# Mutations in a minibinder against a Caulobacter TonB C-terminal domain

A tryptophan set in a loop, with a proline and an arginine nearby, marks the binding site on this TonB C-terminal domain-containing protein from Caulobacter. Beside it lies a surface of β-strands. All structures here are predictions, and effects on binding are computed from their interfaces, not measured.

Target sequence: MLGLAIAAISGACNAAETARAVKPSEWRARPSGDMASRYYPDRAQRMEVGGQAVVDCRIGPEGKLEDCKVLSESPAEYGFGEAAIRLTKFMELAPPSEKDKRKGRMRRIIPVGFAVPRS

Starting 69-residue binder: MKEALKKFLEDLQKRLKIASAVGVDNEAAYAAYYGMAAAAAGEDKVDDDYDLPPEYKKLFEEAVKLYKQ

Modelled complex:
């Protein structure tokens, strides 16, 4: 009597996803300068501190970013990593190529720089 | 992140008037940040798929070098 259980084949379970750096030519949408200023960390803005962050995101089939993690931020304790994560929702890249998919290159390392707002 | 790289990026931000890296049109102005990302990903060289001005390649390579130190 009982139904056939179709075993889910998790092709991703045994294939470690790897990251590569984003290339400048891959951008389809970037946060505007207004968006970057809007998401500038409050403490960094008050203290007039610039910084940078590097994030690691999974790239979805339409080039949208998901599952983003902070790899590094500098200086620490100003929230640049968190701000960079929030900005990722305004980013869009070219979808993964077939070569990327075969190699498991489904993550992108993305640099984000924060320059002190000028006024 | 290494102190030398931090200083390099801060100086570049000031000299190039980079407002915030991801939202600026001029991809050459962000070359050092792409070098930092490449180094963080374990990459050592500029990809030939980049069609970059010579200054961009130099900035990219300097950031990679400083990150790896």
């Amino acid at each position: 009597m009982l139904g056939l259980a179709i075993a889910a084949i998790s092709g991703a379970c045994n294939a470690a996803e790897t990251a590569r750096a984003v290339k400048p030519s891959e951008w389809r949408a970037r946060p505007s300068g207004d968006m970057a200023s809007r998401y500038y960390p409050d403490r960094a803005q008050r203290m007039e501190v610039g910084g940078q962050a590097v994030v690691d995101c999974r790239i979805g089939p339409e080039g949208k970013l998901e599952d983003c993690k902070v790899l590094s931020e500098s200086p620490a304790e100003y929230g640049f990593g968190e701000a960079a994560i929030r900005l990722t929702k305004f980013m869009e890249l070219a979808p993964p190529s077939e070569k990327d998919k075969r190699k498991g290159r489904m993550r992108r390392i993305i640099p984000v720089g924060f320059a002190v707002p000028r006024s | 992140m290494k102190e030398a790289l931090k200083k390099f990026l801060e100086d570049l931000q000031k000299r190039l008037k980079i407002a915030s890296a991801v939202g600026v049109d001029n991809e050459a102005a962000y070359a050092a940040y792409y070098g930092m990302a490449a180094a963080a990903a374990g990459e050592d060289k500029v990809d030939d798929d980049y069609d970059l001005p010579p200054e961009y390649k130099k900035l990219f390579e300097e950031a990679v070098k400083l990150y790896k130190q």

Mutations always lie in the binder, and target residues are labelled as such. Each variant is made from, and compared with, the current lead, initially the starting binder.

## p.Ala38Lys and p.Glu43Tyr

Ala38 in helix 2 grazes target Ala21, whose backbone forms a hydrogen bond with loop residue Glu43. Predicted affinity falls sharply, and the variant is dropped. No reliable complex emerges, so neither mutation can be singled out.

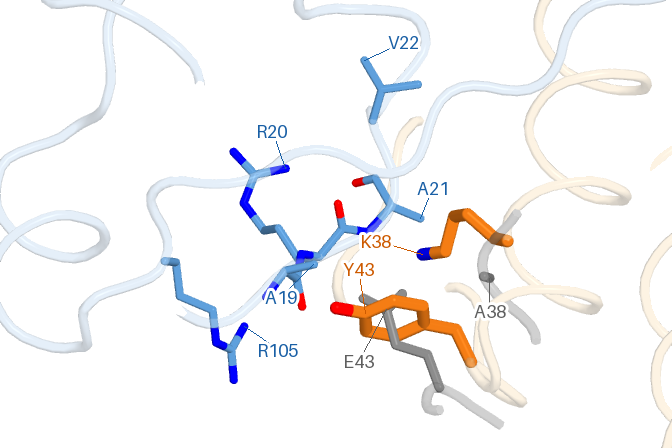
p.Ala38Lys and p.Glu43Tyr overlaid on the earlier pose near target Arg20, Ala21 and Arg105, with old side chains gray, new ones orange and target residues blue. In every panel, a dashed line is a polar contact in that particular model; the text goes by what most predictions agree on, which may be fewer bonds.

## p.Lys6Arg and p.Ala21Val

Lys6 in helix 1 brushes target Gln52, Ser74 and Pro75, while loop residue Ala21 skims target Gly113. The pair is predicted to improve binding and becomes the current lead. Arg6 packs against target Ser74 and Pro75, and Val21 against target Ala36. Both larger side chains plausibly close gaps.

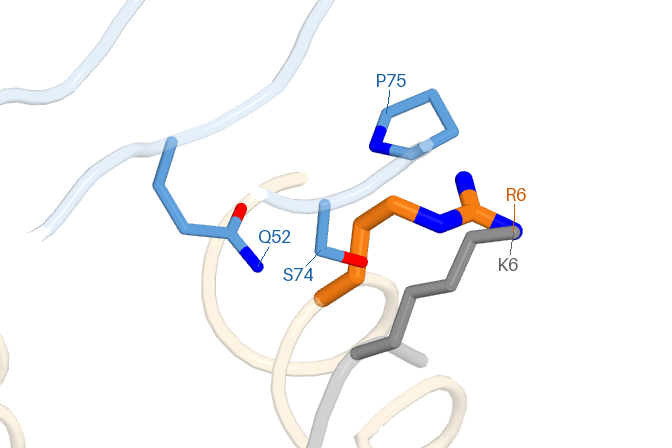
p.Lys6Arg beside target Gln52, Ser74 and Pro75.

## p.Ala19Gly and p.Ala38Val

Loop residue Ala19 and helical Ala38 make only glancing contact with target Ala115 and Ala21, respectively. Predicted affinity rises, and both mutations are kept. Their own contacts stay marginal, but binder Ser20 and Tyr30 gain hydrogen bonds to the target backbone at Ala115 and Val22. Glycine's flexibility may let the loop settle, though valine could also contribute.

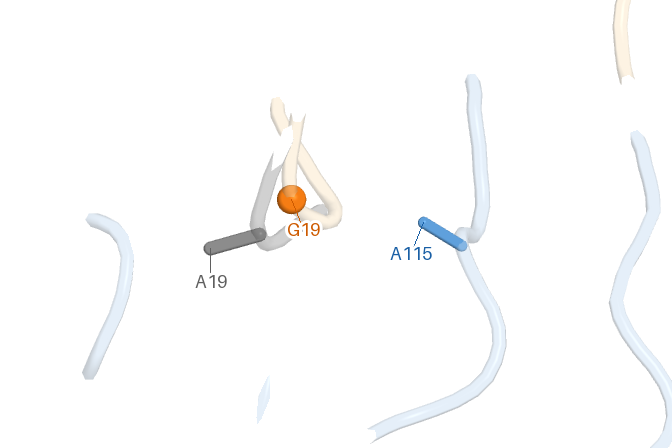
p.Ala19Gly beside target Ala115.

## p.Leu9Ser

Leu9 in helix 1 rests against target Gln52. The mutation is predicted to weaken binding greatly and is discarded. Serine hydrogen-bonds to that glutamine, but binder Met1 leaves target Ser72 and Glu73, and binder Ser20 loses its hydrogen bond. Leucine's nonpolar bulk probably seats this region better than a small polar group can.

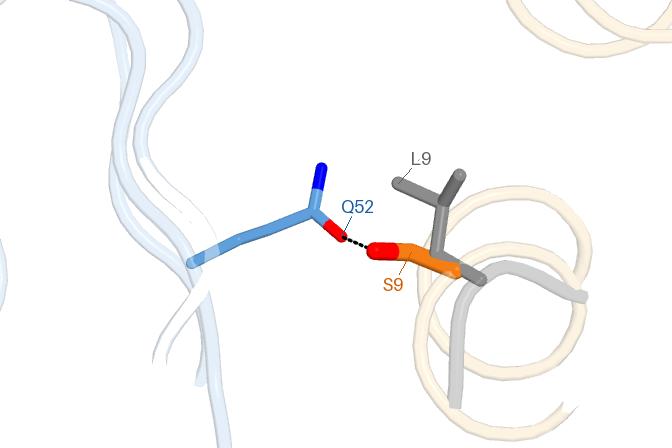
p.Leu9Ser beside target Gln52.

## p.Val22Phe and p.Val38Trp

Loop residue Val22 nestles among target Trp27, Met91 and Val112, whereas Val38 only skims target Ala21. A large drop in predicted affinity leaves the current lead in place. Phe22 retains only target Val112, Trp38 remains peripheral, and binder Tyr30 loses its hydrogen bonds to target Val22 and Trp27. Phenylalanine may be too large for the hollow, although tryptophan could share the blame.

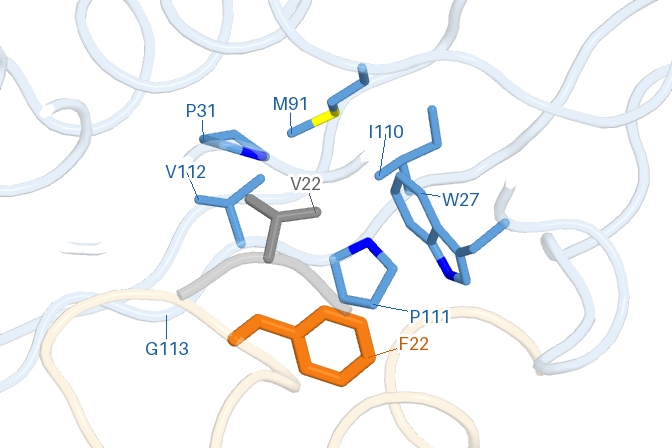
p.Val22Phe with target Trp27, Pro31, Met91 and Val112.

## p.Ala41Met and p.Asp48Glu

Ala41 in helix 2 just reaches target Ala19 and Ile109, and loop residue Asp48 has no stable partner. Together the mutations are predicted to strengthen binding, and both carry forward. Met41 packs against target Arg20 and Ile109, while Glu48 forms a salt bridge with target Lys99. Added reach probably helps, through nonpolar contact, charge pairing or both.

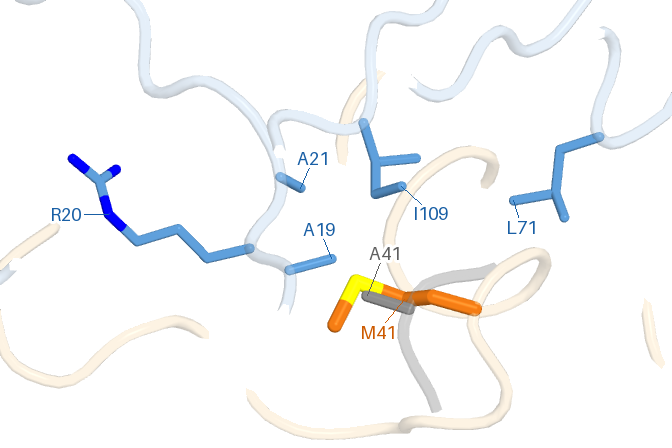
p.Ala41Met with target Ala19, Arg20, Ala21, Leu71 and Ile109.

## p.Ala37Tyr and p.Tyr50Phe

Ala37 in helix 2 lies against target Ile109 and Pro111, and loop residue Tyr50 against target Lys23 and Pro24. This combination is predicted to impair binding severely and is set aside. Its placement is uncertain. Tyrosine may not fit where alanine meets the strand, but the lost hydroxyl at position 50 could matter too.

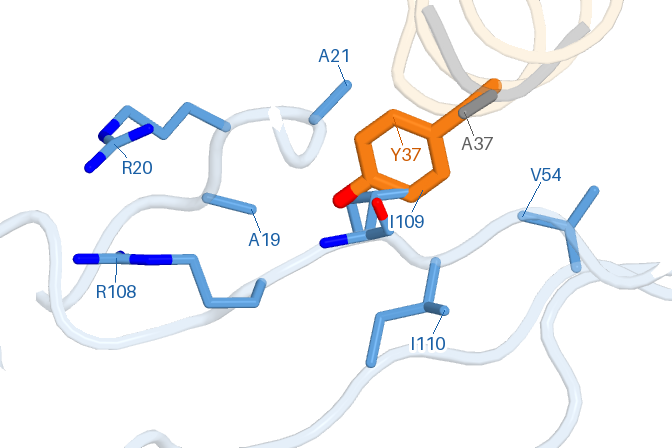
p.Ala37Tyr overlaid on the earlier pose near target Ala21, Val54 and Ile109.

## p.Tyr34Phe

Tyr34 in helix 2 covers target Ala21 and Val22. Without its hydroxyl, predicted affinity falls steeply, so tyrosine stays. Phe34 keeps only target Ala21, and the backbone of binder Gly23 loses its hydrogen bond to target Arg30. The hydroxyl may help position the ring, though the contacts do not fully explain so large an effect.

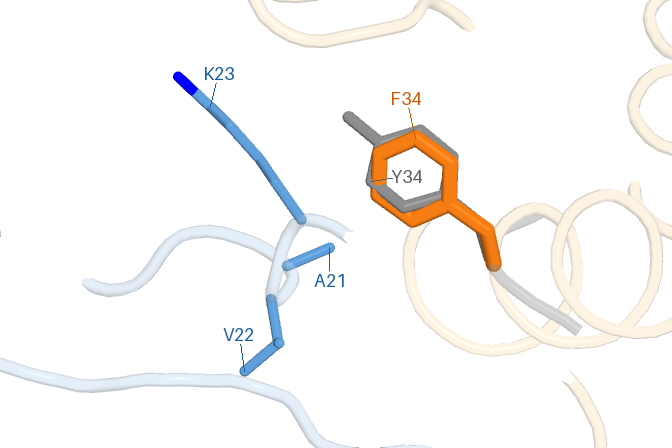
p.Tyr34Phe beside target Ala21, Val22 and Lys23.

## p.Tyr30Phe and p.Glu48Gln

Tyr30 in helix 2 packs along target Val22, Lys23, Pro24 and Trp27, hydrogen-bonding to that tryptophan and the valine's backbone. Glu48 pairs with target Lys99. The variant is predicted to weaken binding drastically and is rejected. No dependable pose is found, and removal of the hydroxyl, the charge or both could be responsible.

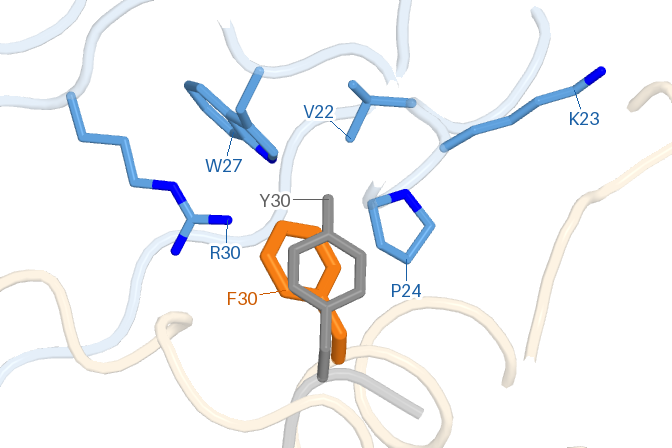
p.Tyr30Phe with target Val22, Lys23, Pro24, Trp27 and Arg30.

## p.Val24Ala

Loop residue Val24 has only a faint contact with target Arg30. Trimming it is predicted to improve binding, and the variant becomes the current lead. Ala24 settles on target Pro24, while binder Asp25, Tyr30 and Tyr33 gain packing on target Arg30, Pro111 and Val112, respectively. The smaller side chain seems to permit a closer approach, outweighing the lost bond from binder Gly23.

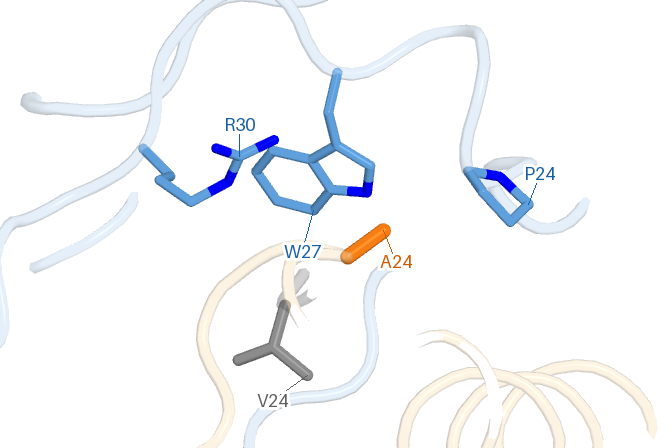
p.Val24Ala near target Pro24, Trp27 and Arg30.

## p.Arg6Lys

Arg6 now packs on target Gln52 and Pro75 and hydrogen-bonds to target Ser74. With lysine restored, predicted affinity falls, so arginine remains. Lys6 preserves the packing and charge but loses the hydrogen bond, suggesting that arginine's broad guanidinium group offers more than charge alone.

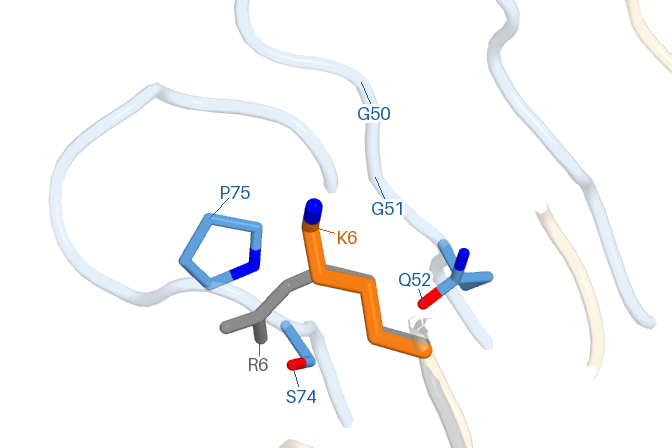
p.Arg6Lys beside target Gln52, Ser74 and Pro75.

## p.Ala40Val

Ala40 in helix 2 sits against target Val54 and Leu71. Valine is predicted to impair binding markedly and is not retained. It touches the same residues, but binder Met1 loses target Gln52, Ser72 and Glu73. The branched side chain may wedge the surfaces apart.

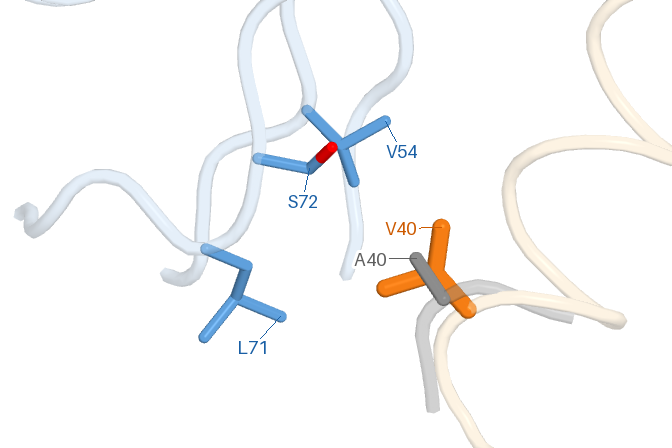
p.Ala40Val with target Val54, Leu71 and Ser72.

## p.Asp25Met and p.Asp47Asn

Both aspartates lie in loops and form salt bridges, Asp25 with target Arg30 and Asp47 with target Lys23 and Arg105. Predicted affinity drops steeply, and the current lead stands. The complex cannot be modelled with confidence. Losing negative charge opposite these basic residues is a likely cause, though the mutations cannot be separated.

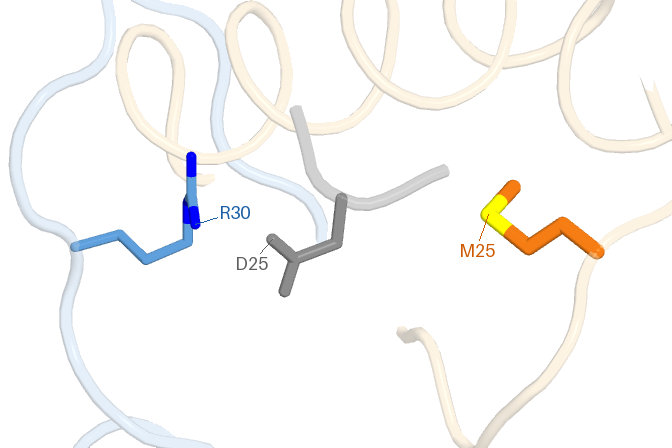
p.Asp25Met overlaid on the earlier pose near target Arg30.

## p.Tyr33Phe and p.Ala40Ser

In helix 2, Tyr33 spans target Gln52, Pro111, Val112 and Gly113, while Ala40 meets target Val54 and Leu71. The pair is predicted to weaken binding and goes no further. Phe33 gives up target Gln52 and Val112, and Ser40 gives up target Leu71. Either the shorter aromatic side chain or a polar group on a nonpolar patch could account for this.

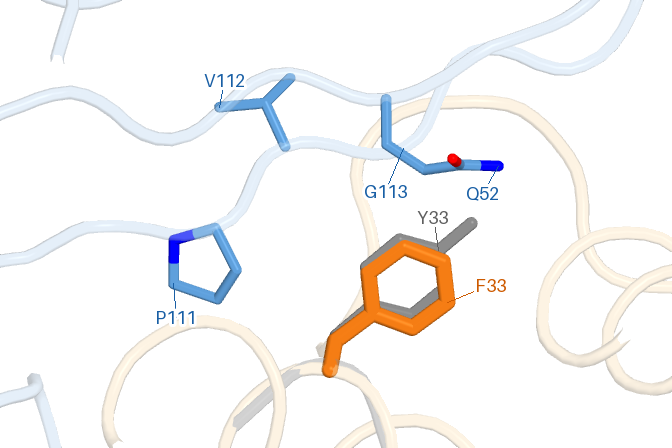
p.Tyr33Phe with target Gln52, Pro111, Val112 and Gly113.

## p.Arg6Gln and p.Tyr67Asn

Arg6 engages target Gln52, Ser74 and Pro75, while Tyr67 in helix 3 grazes target Ser72. Predicted affinity is much lower, and neither mutation is kept. Gln6 still hydrogen-bonds to target Ser74 but no longer packs on target Gln52, and Asn67 has no lasting contact. That bond alone is apparently insufficient, though replacing Tyr67 might also unsettle the binder's fold.

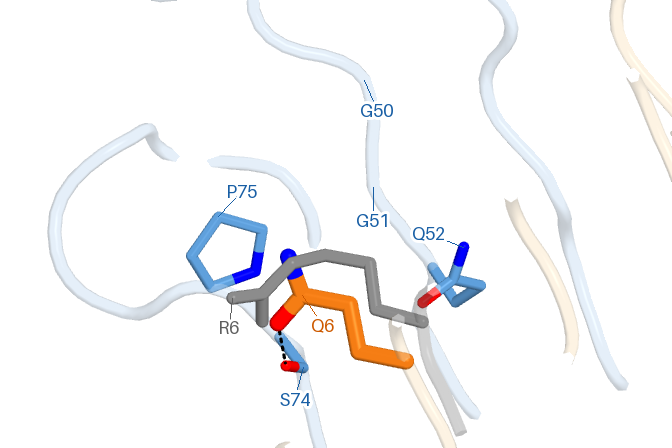
p.Arg6Gln beside target Gln52, Ser74 and Pro75.

## p.Val21Phe and p.Tyr67Trp

Val21 forms a backbone-to-backbone hydrogen bond with target Gly113, and Tyr67 lightly touches target Ser72. The larger aromatics are predicted to impair binding and are discarded. The backbone bond survives and Trp67 packs on target Ser72, but binder Met1 loses that serine and binder Tyr30 loses target Pro111. The extra bulk may displace existing contacts.

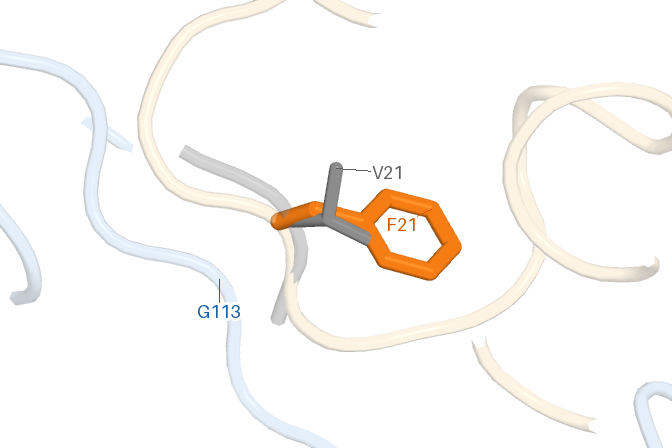
p.Val21Phe beside target Gly113.

## p.Arg6Met

Arg6 combines packing on target Gln52 and Pro75 with a hydrogen bond to target Ser74. Methionine is predicted to weaken binding, so arginine is retained. Met6 packs on target Ser74 and Pro75 but loses both the hydrogen bond and target Gln52. Among the residues tried, arginine seems best at combining reach with polar bonding.

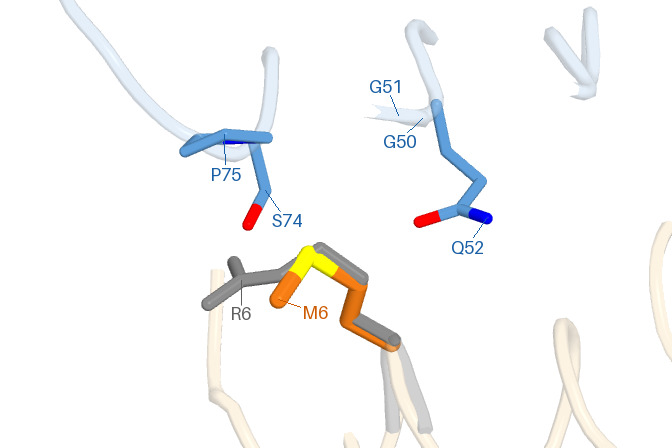
p.Arg6Met beside target Gln52, Ser74 and Pro75.

## The resulting binder

The best design overall is the p.Val24Ala variant, which also carries p.Lys6Arg, p.Ala19Gly, p.Ala21Val, p.Ala38Val, p.Ala41Met and p.Asp48Glu. Its interface is modelled with confidence, and its predicted affinity is far above that of the starting binder.

Final sequence: MKEALRKFLEDLQKRLKIGSVVGADNEAAYAAYYGMAVAAMGEDKVDEDYDLPPEYKKLFEEAVKLYKQ

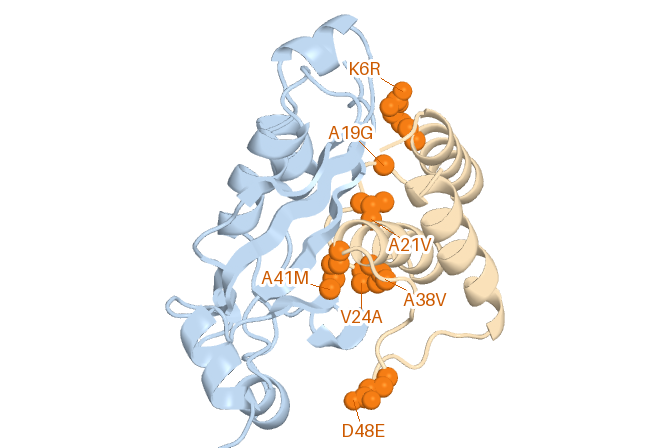
The final complex, with the target pale blue, the binder pale orange and side chains that differ from the start as orange spheres.

## What the target wants from a binder

The predictions favor an interface centred on binder helix 2, with tyrosines at positions 30, 33 and 34 covering target Ala21 to Trp27 and Pro111 to Gly113. Small alanines suit positions 37 and 40, while methionines at 36 and 41 reach over target Val54 and Ile109. In the preceding loop, compact side chains are preferred: valine at 21 and 22, and alanine at 24.

At one edge, the models favor Arg6 and nonpolar Leu9 around target Gln52 and Ser74. Elsewhere they favor acidic residues at binder positions 25, 47, 48 and 49, facing target Arg30, Lys23, Arg105 and Lys99.

The changes predicted to be worth avoiding are added bulk at close contacts, loss of tyrosine hydroxyls and neutralized salt bridges. Single mutations support the preferences at binder positions 6, 9, 24, 34 and 40, whereas the rest depend on paired mutations or modelled contacts alone.